The starting design is a nanobody of 119 residues, directed at a PucR C-terminal helix-turn-helix domain-containing protein from Arthrobacter.

Target sequence: MDGRDDIAGILAHDAEQQTDYLVTLRSYLATSGSTSAMAAGLHVHNNTVRYRLACLGKDFCIDLVDPQTRLWLWLRITTMDLAPKATAGLVIH

Starting design: EVQLVESGGGVVQPGGSLRLSCAASGSTSGIVAMAWYRQAPGKQRELVALIFLNGRTISADSVKGRFTISRVNAKDTVYLQMNSLRPEDTALYYCYMMKLTLWDQERYWGQGTLVTVSS

Folding the sequences together gives this model.
């Protein structure tokens, strides 16, 4: 599997296991790591947020406390949402 | 509010080919991936192939080299080209879409299209 990309791996895991790690990561980055804002927005307890963040760091080898890592992940997630489609609208295989 | 409609299933001999189609209607903003899953009788649903919005793909080991997922940007349509079909590929094939917002991770499923590979 070519999913060594941490975001692709998280997405594949969420697709296979029906988990919510991708939205957990996105909300973490968008709130600058505020677990209380995440808990409020995701409608879960703070402990659930901390557990999911710990799993992200451990199981997907992501250093969420490193500012350079957070910036790079944010750019990749926002590019995934806003990434241009294939050149001239061609199908990508 | 997204509807996924699969087509292209049918009966085919071993070694044959089929192309499944999935058309998405409704709001498609926030799409991060589309995929095909399958469920054979007595087995759990499994991911067959997934395509990210940026065009990268992931396939199950059991179908690598035989199945190709692709997406047509202008139509919000995803395809599964299935070649060299085997009896063990017999299953109900489901289209899947994942959308991501700030607070929600949404999942949509089609009703499925049946693929039967029989000698």

Every structure here, and every verdict on whether an edit helps binding, is computed rather than measured. Numbering runs sequentially along each chain, not by an antibody scheme.

The binder leans heavily on CDR3. Its Q105 and R107 engage a polar, acidic patch around target D14 and D20, while L100, L102 and W103 lie along the target helix bearing V23 and S27. Binder V32, L50, F52 and M98 gather around target L11. Each candidate is built on the baseline, the best design so far, and its edits carry forward only if it improves on that design.

If L100V and R107Y are made, the binder is predicted to bind far worse. L100 rests against target L22, V23 and R26, and R107 forms a salt bridge with target D20. The edited binder cannot be placed reliably, so its new contacts are unknown.

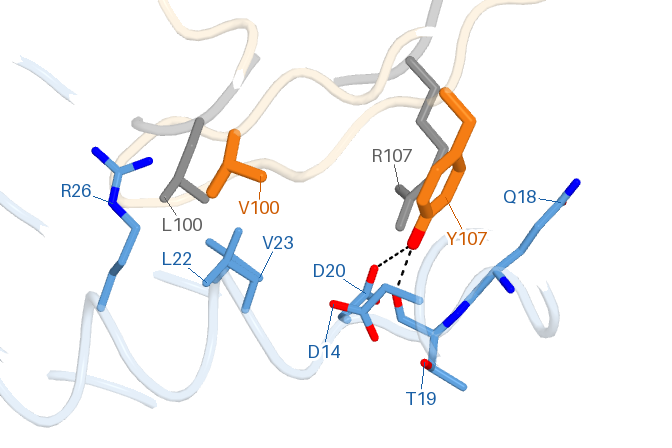
L100V and R107Y near target D20, V23 and R26, with old side chains gray, new ones orange and target residues blue. Here and below, any dashes link polar atoms that lie close in one sampled model; the text follows the consensus of the predictions, so the two can differ.

A note on W103L with D104S: the pair weakens predicted affinity. W103 spans target S27, G41 and L42, whereas D104 only grazes target V23. No dependable pose emerges, but losing the broad indole ring is a plausible cause.

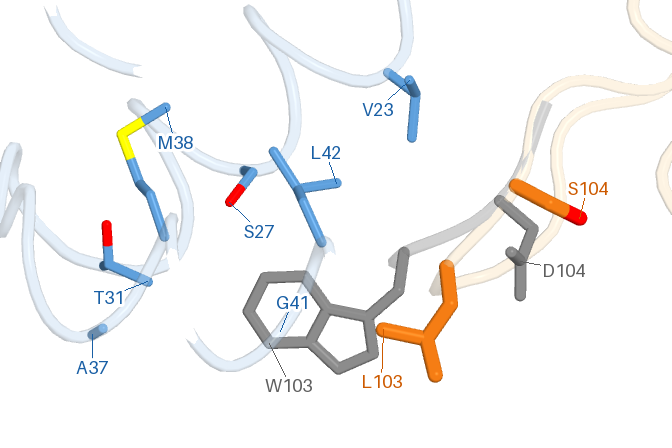
W103L and D104S beside target V23, S27, G41 and L42.

Versus the baseline, Y96T with L100T is expected to bind far worse. Y96 lies on target A15, and L100 on the neighbouring target helix. Small, polar threonines may cover these surfaces poorly, though the pose is too uncertain to tell.

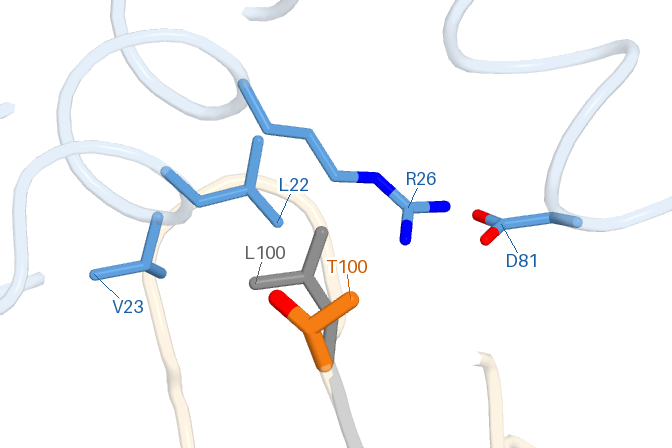
L100T laid onto the earlier pose, near target L22, V23 and R26.

If R107Y is made alone, predicted binding is far worse, again without a trustworthy pose. Arginine hydrogen-bonds to target Q18 and the T19 backbone while pairing with target D20. Tyrosine has no positive charge and probably cannot sustain that network.

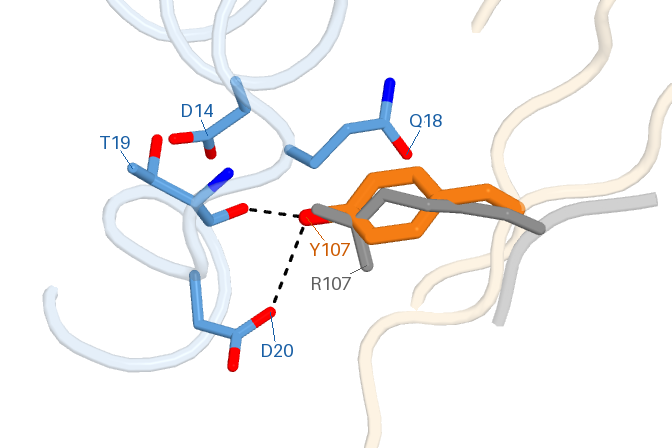
R107Y among target D14, Q18, T19 and D20.

As for L100F with D104N, computed affinity falls steeply. A bulky ring replaces the leucine fitted against target L22, V23 and R26, and position 104 loses its charge. Crowding is possible, but there is no reliable structure to show it.

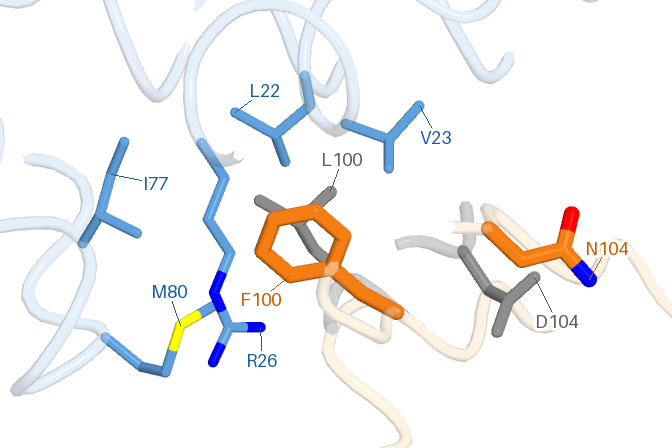
L100F and D104N near target L22, V23 and R26.

Compared with the baseline, L53Y is predicted to bind better. In CDR2, leucine hardly reaches target M80, whereas tyrosine settles against target I7, L11 and M80. Covering this hydrophobic patch seems to outweigh the packing that binder Y37, L50 and L102 lose as the pose shifts. L53Y joins the baseline.

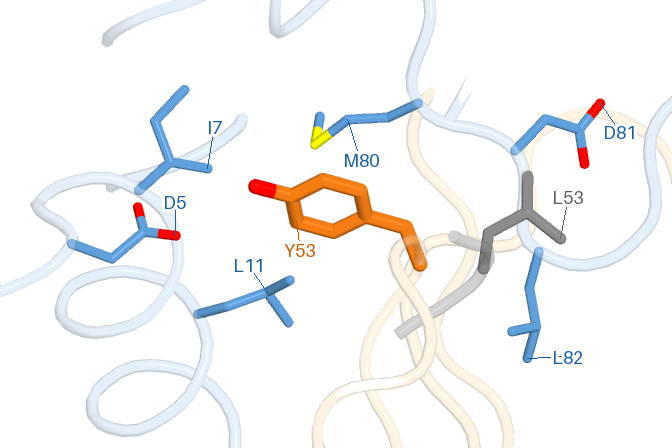
L53Y with target I7, L11 and M80.

If I31E is made, the binder is expected to bind about equally well. In CDR1, I31 has packing and a backbone hydrogen bond with target L82, while glutamate only brushes target P84 and K85. The binder moves and its L50 and L102 regain contact, perhaps compensating. The baseline keeps I31.

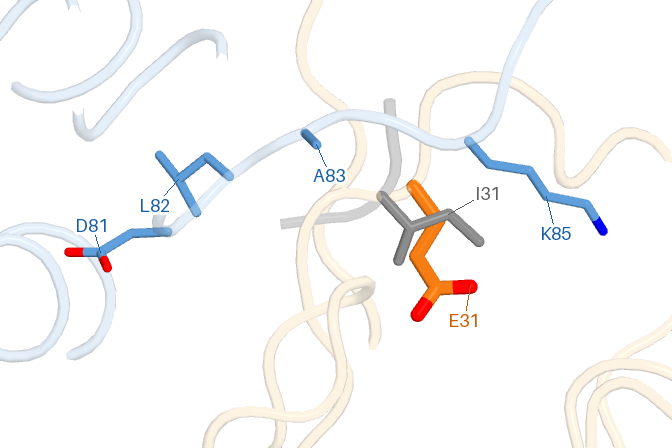
I31E beside target D81, L82, A83 and K85.

For T28V with R107K, predicted affinity weakens. Position 28 in CDR1 makes no lasting contact before or after. In a shifted pose, K107 keeps the bonds to target T19 and D20 but loses target Q18.

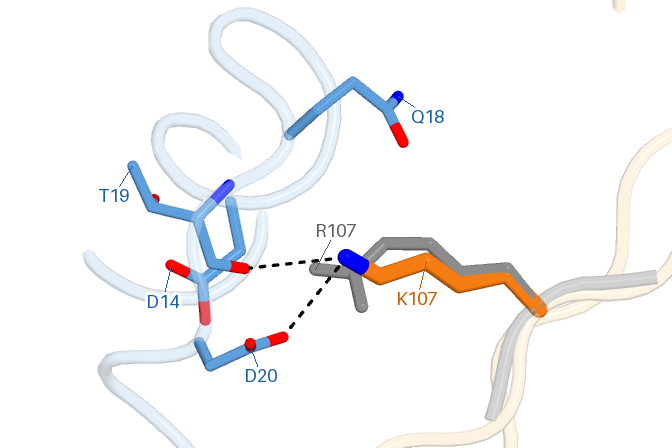
R107K near target D14, Q18, T19 and D20.

Against the baseline, L50F with N54A binds about equally well in the model. These CDR2 edits bring F50 onto target L11 and A12 and give A54 a backbone hydrogen bond to target D81. Binder V32 and Y37 trade old partners for new as the pose moves, so gains and losses may cancel. The pair is set aside.

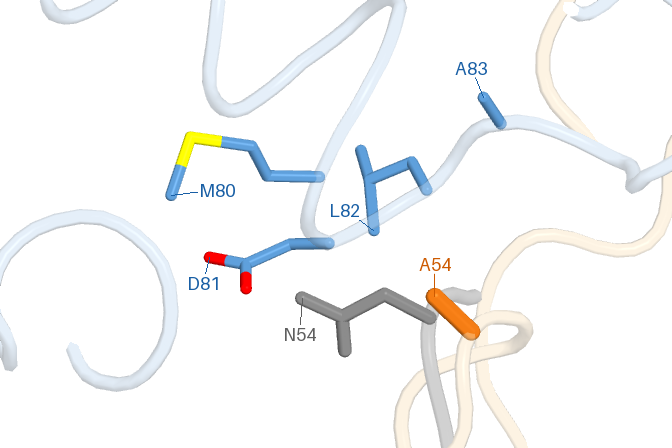
N54A near target M80, D81 and L82, with the old binder laid onto the new pose.

If R107K is made by itself, the binder is predicted to bind worse. The salt bridge to target D20 survives, but the hydrogen bond and packing with target Q18 disappear. In this setting, charge alone apparently does not replace arginine's branched head.

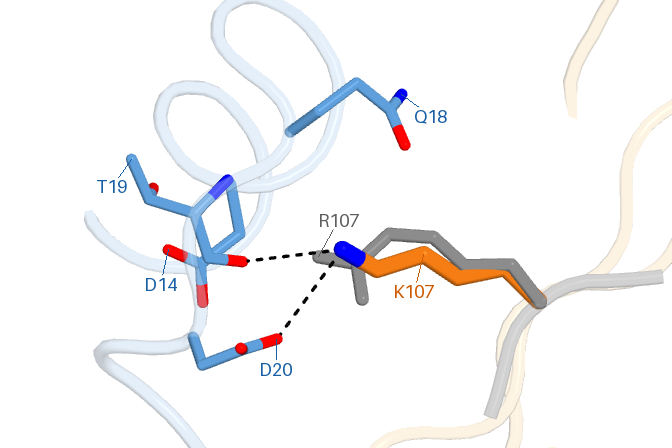
R107K with target Q18, T19 and D20.

A note on I58F with Y96H: together they lower modelled affinity. I58 in CDR2 skims target A12, and Y96 skims target A15 and Q18. The pose shifts and neither replacement holds a steady contact, though such light losses explain little.

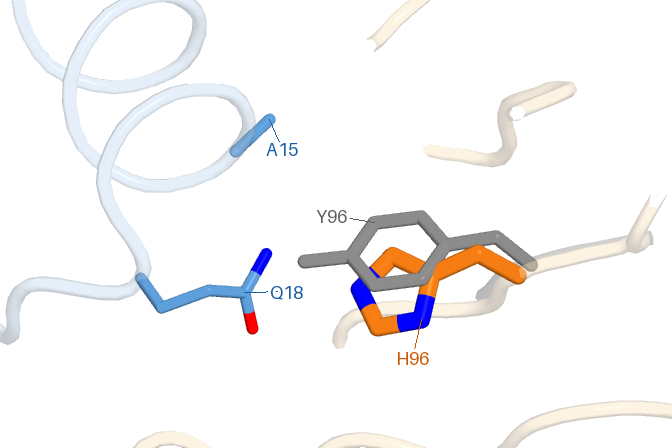
Y96H beside target A15 and Q18.

Versus the baseline, Q105E is expected to bind worse. Glutamine hydrogen-bonds to target D14 and the backbone of target T19, L22 and V23. Glutamate keeps the bonds to target L22 and V23 but puts a negative charge beside target D14 and D20. Repulsion and the missing amide donor are the likely costs.

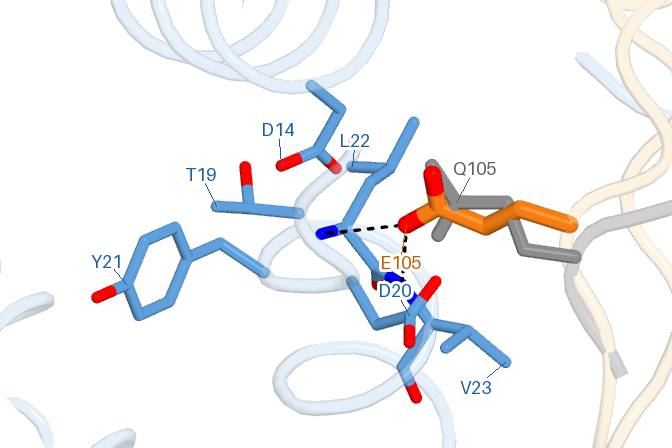
Q105E among target D14, T19, D20, L22 and V23.

If N54A and R107K are made together, predicted binding improves. N54 scarcely meets the target, but A54 lies against target D81 and bonds to its backbone. In the shifted pose, K107 gives up target Q18 and gains packing with target D14, while binder Y37 hydrogen-bonds to target E16. Since R107K alone is unfavorable, N54A appears to make the difference in this pairing. Both edits enter the baseline.

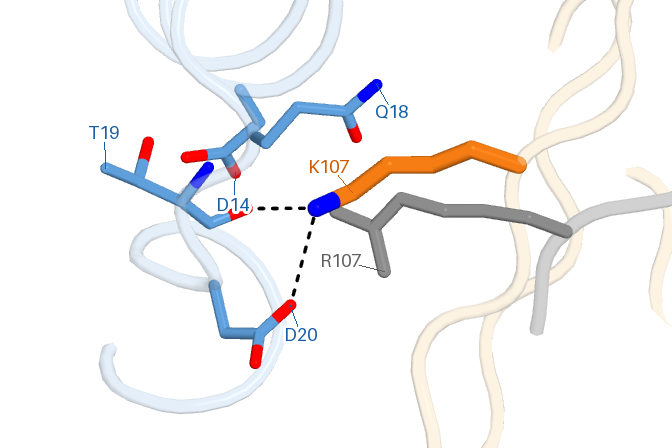
R107K alongside target D14, Q18, T19 and D20.

As for L50F with I58L, computed affinity drops sharply. Position 50 moves from target L11 to A15, and position 58 loses its faint contact. The binder shifts, pulling its V32 and F52 off the target loop around L82. F50 is tolerated in an earlier candidate, so the cause may be I58L or the combination.

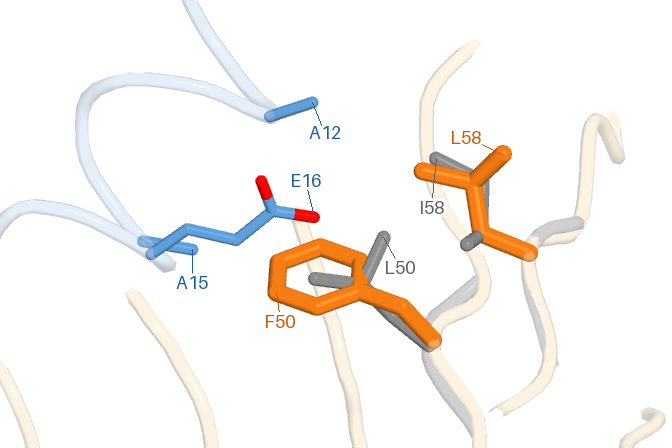
L50F and I58L near target A12, A15 and E16, with the old binder laid onto the new pose.

Relative to the baseline, L100Y with L102D is predicted to bind far worse, and no credible pose is found. The leucines cover the target helix from L22 to S27, a surface that may suit neither a large ring nor a carboxylate.

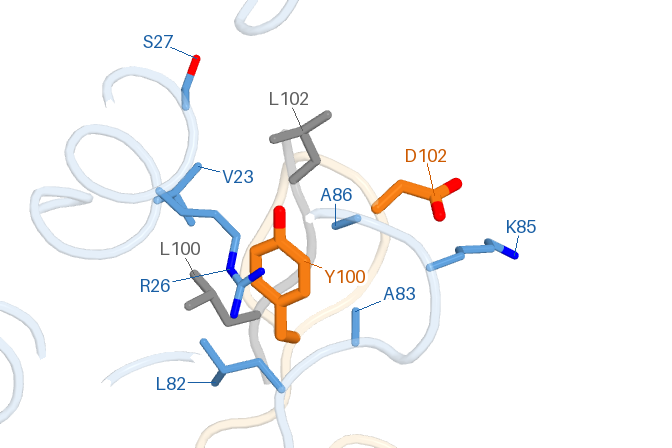
L100Y and L102D near target V23, R26 and S27.

If F52A and K107Q are made, binding is expected to be much worse. F52 bridges target I7, A8 and L11 to target D81 and L82, a gap alanine is too small to fill. Neutral Q107 forfeits the salt bridge to target D20, and the pose moves. Either loss could be decisive.

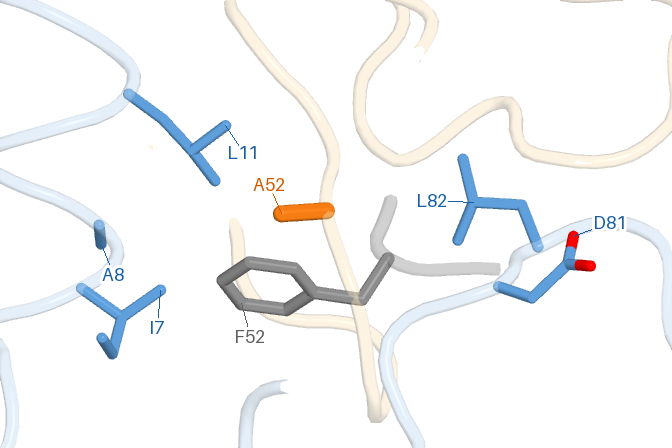
F52A among target I7, A8, L11, D81 and L82.

For L102N with D104Q, predicted affinity weakens greatly. Polar asparagine replaces the leucine resting on target S27, and position 104 again loses its charge. With no secure placement for the binder, the mechanism stays open.

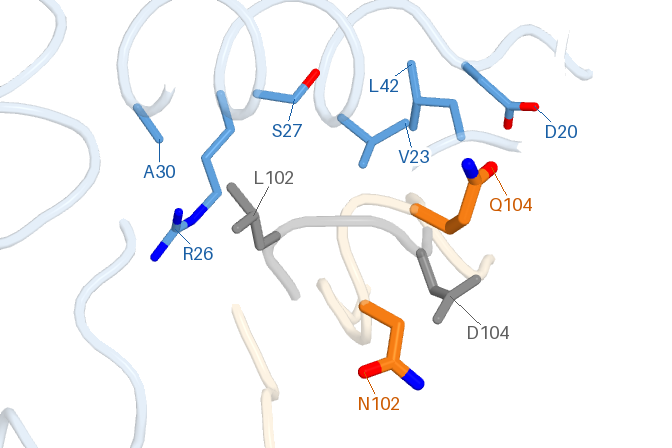
L102N and D104Q laid onto the earlier pose, near target V23, S27 and A30.

Versus the baseline, L102I with D104E binds far worse in the model. I102 keeps target S27 and adds target A30, while E104, like aspartate, only grazes target V23. These local contacts do not explain the drop, although elsewhere binder V32 loses target L82 and binder Y37 loses target E16.

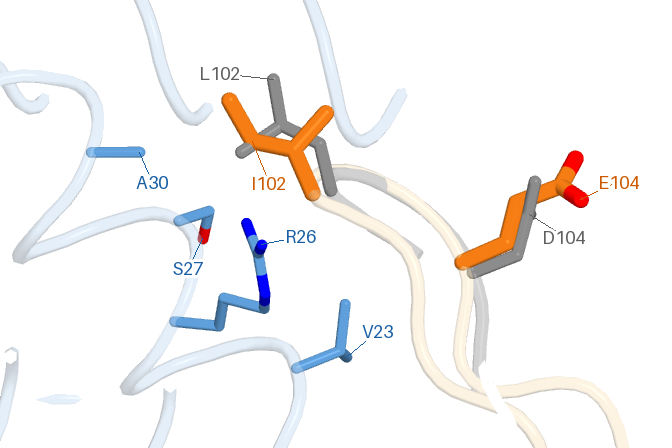
L102I and D104E beside target V23, R26, S27 and A30.

If I58V and L102V are made, the binder is predicted to bind better. V58 stays at the margin near target D5 and A8, and V102 covers target A30 as well as S27. Binder T28 and I31 gain hydrogen bonds to target K85, while A54 releases target D81 and W103 leaves target M38. Isoleucine at 102 also reaches target A30, so that contact alone is unlikely to explain the gain. Neither edit is tested separately, and both are kept.

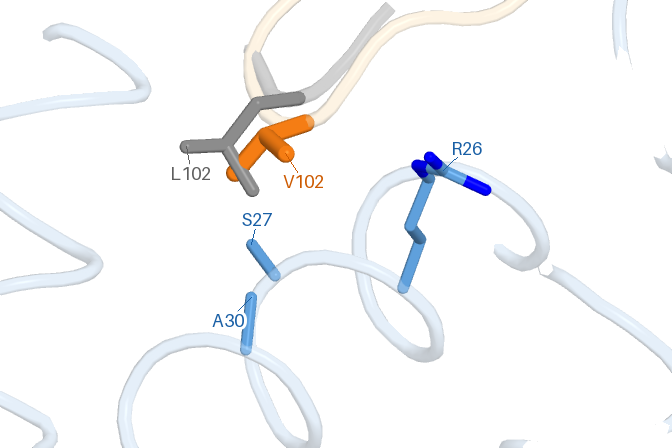
L102V with target R26, S27 and A30.

The best design carries L53Y, N54A, I58V, L102V and R107K. It has a confidently modelled interface and is predicted to bind far better than the start.

Final design: EVQLVESGGGVVQPGGSLRLSCAASGSTSGIVAMAWYRQAPGKQRELVALIFYAGRTVSADSVKGRFTISRVNAKDTVYLQMNSLRPEDTALYYCYMMKLTVWDQEKYWGQGTLVTVSS

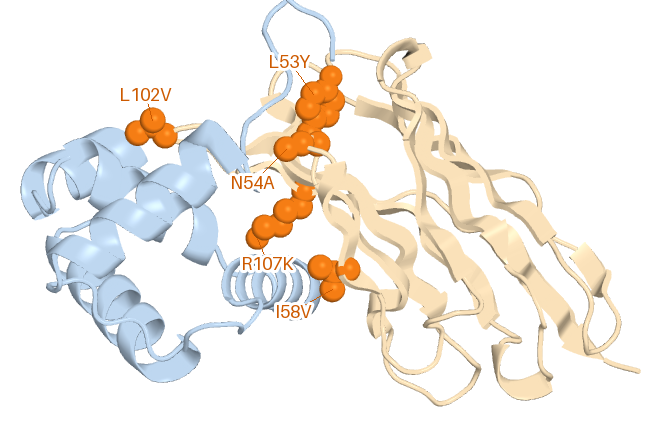
The final complex, with the target pale blue, the binder pale orange and side chains that differ from the start as orange spheres.

The predictions favor a binder that meets the acidic patch at target D14 and D20 with a neutral amide at 105 and a positive charge at 107. Arginine is preferred there while N54 is present, and lysine succeeds alongside A54. Along the target surface from L22 to L42, they favor leucine at binder position 100, a compact hydrophobic residue such as valine at 102, and tryptophan at 103, though this evidence comes from paired edits.

In CDR2, they favor aromatics at 52 and 53 and a small residue at 54. Binder F52 links target I7 and A8 to the loop at target D81 and L82, while Y53 ends up on target K85 together with CDR1. The things to avoid are an acid at 105, an uncharged residue at 107, and probably any shrinking of F52 or W103. Binder L100 and D104 are best left alone, since every candidate that changes either is predicted to bind worse, albeit always with another edit present.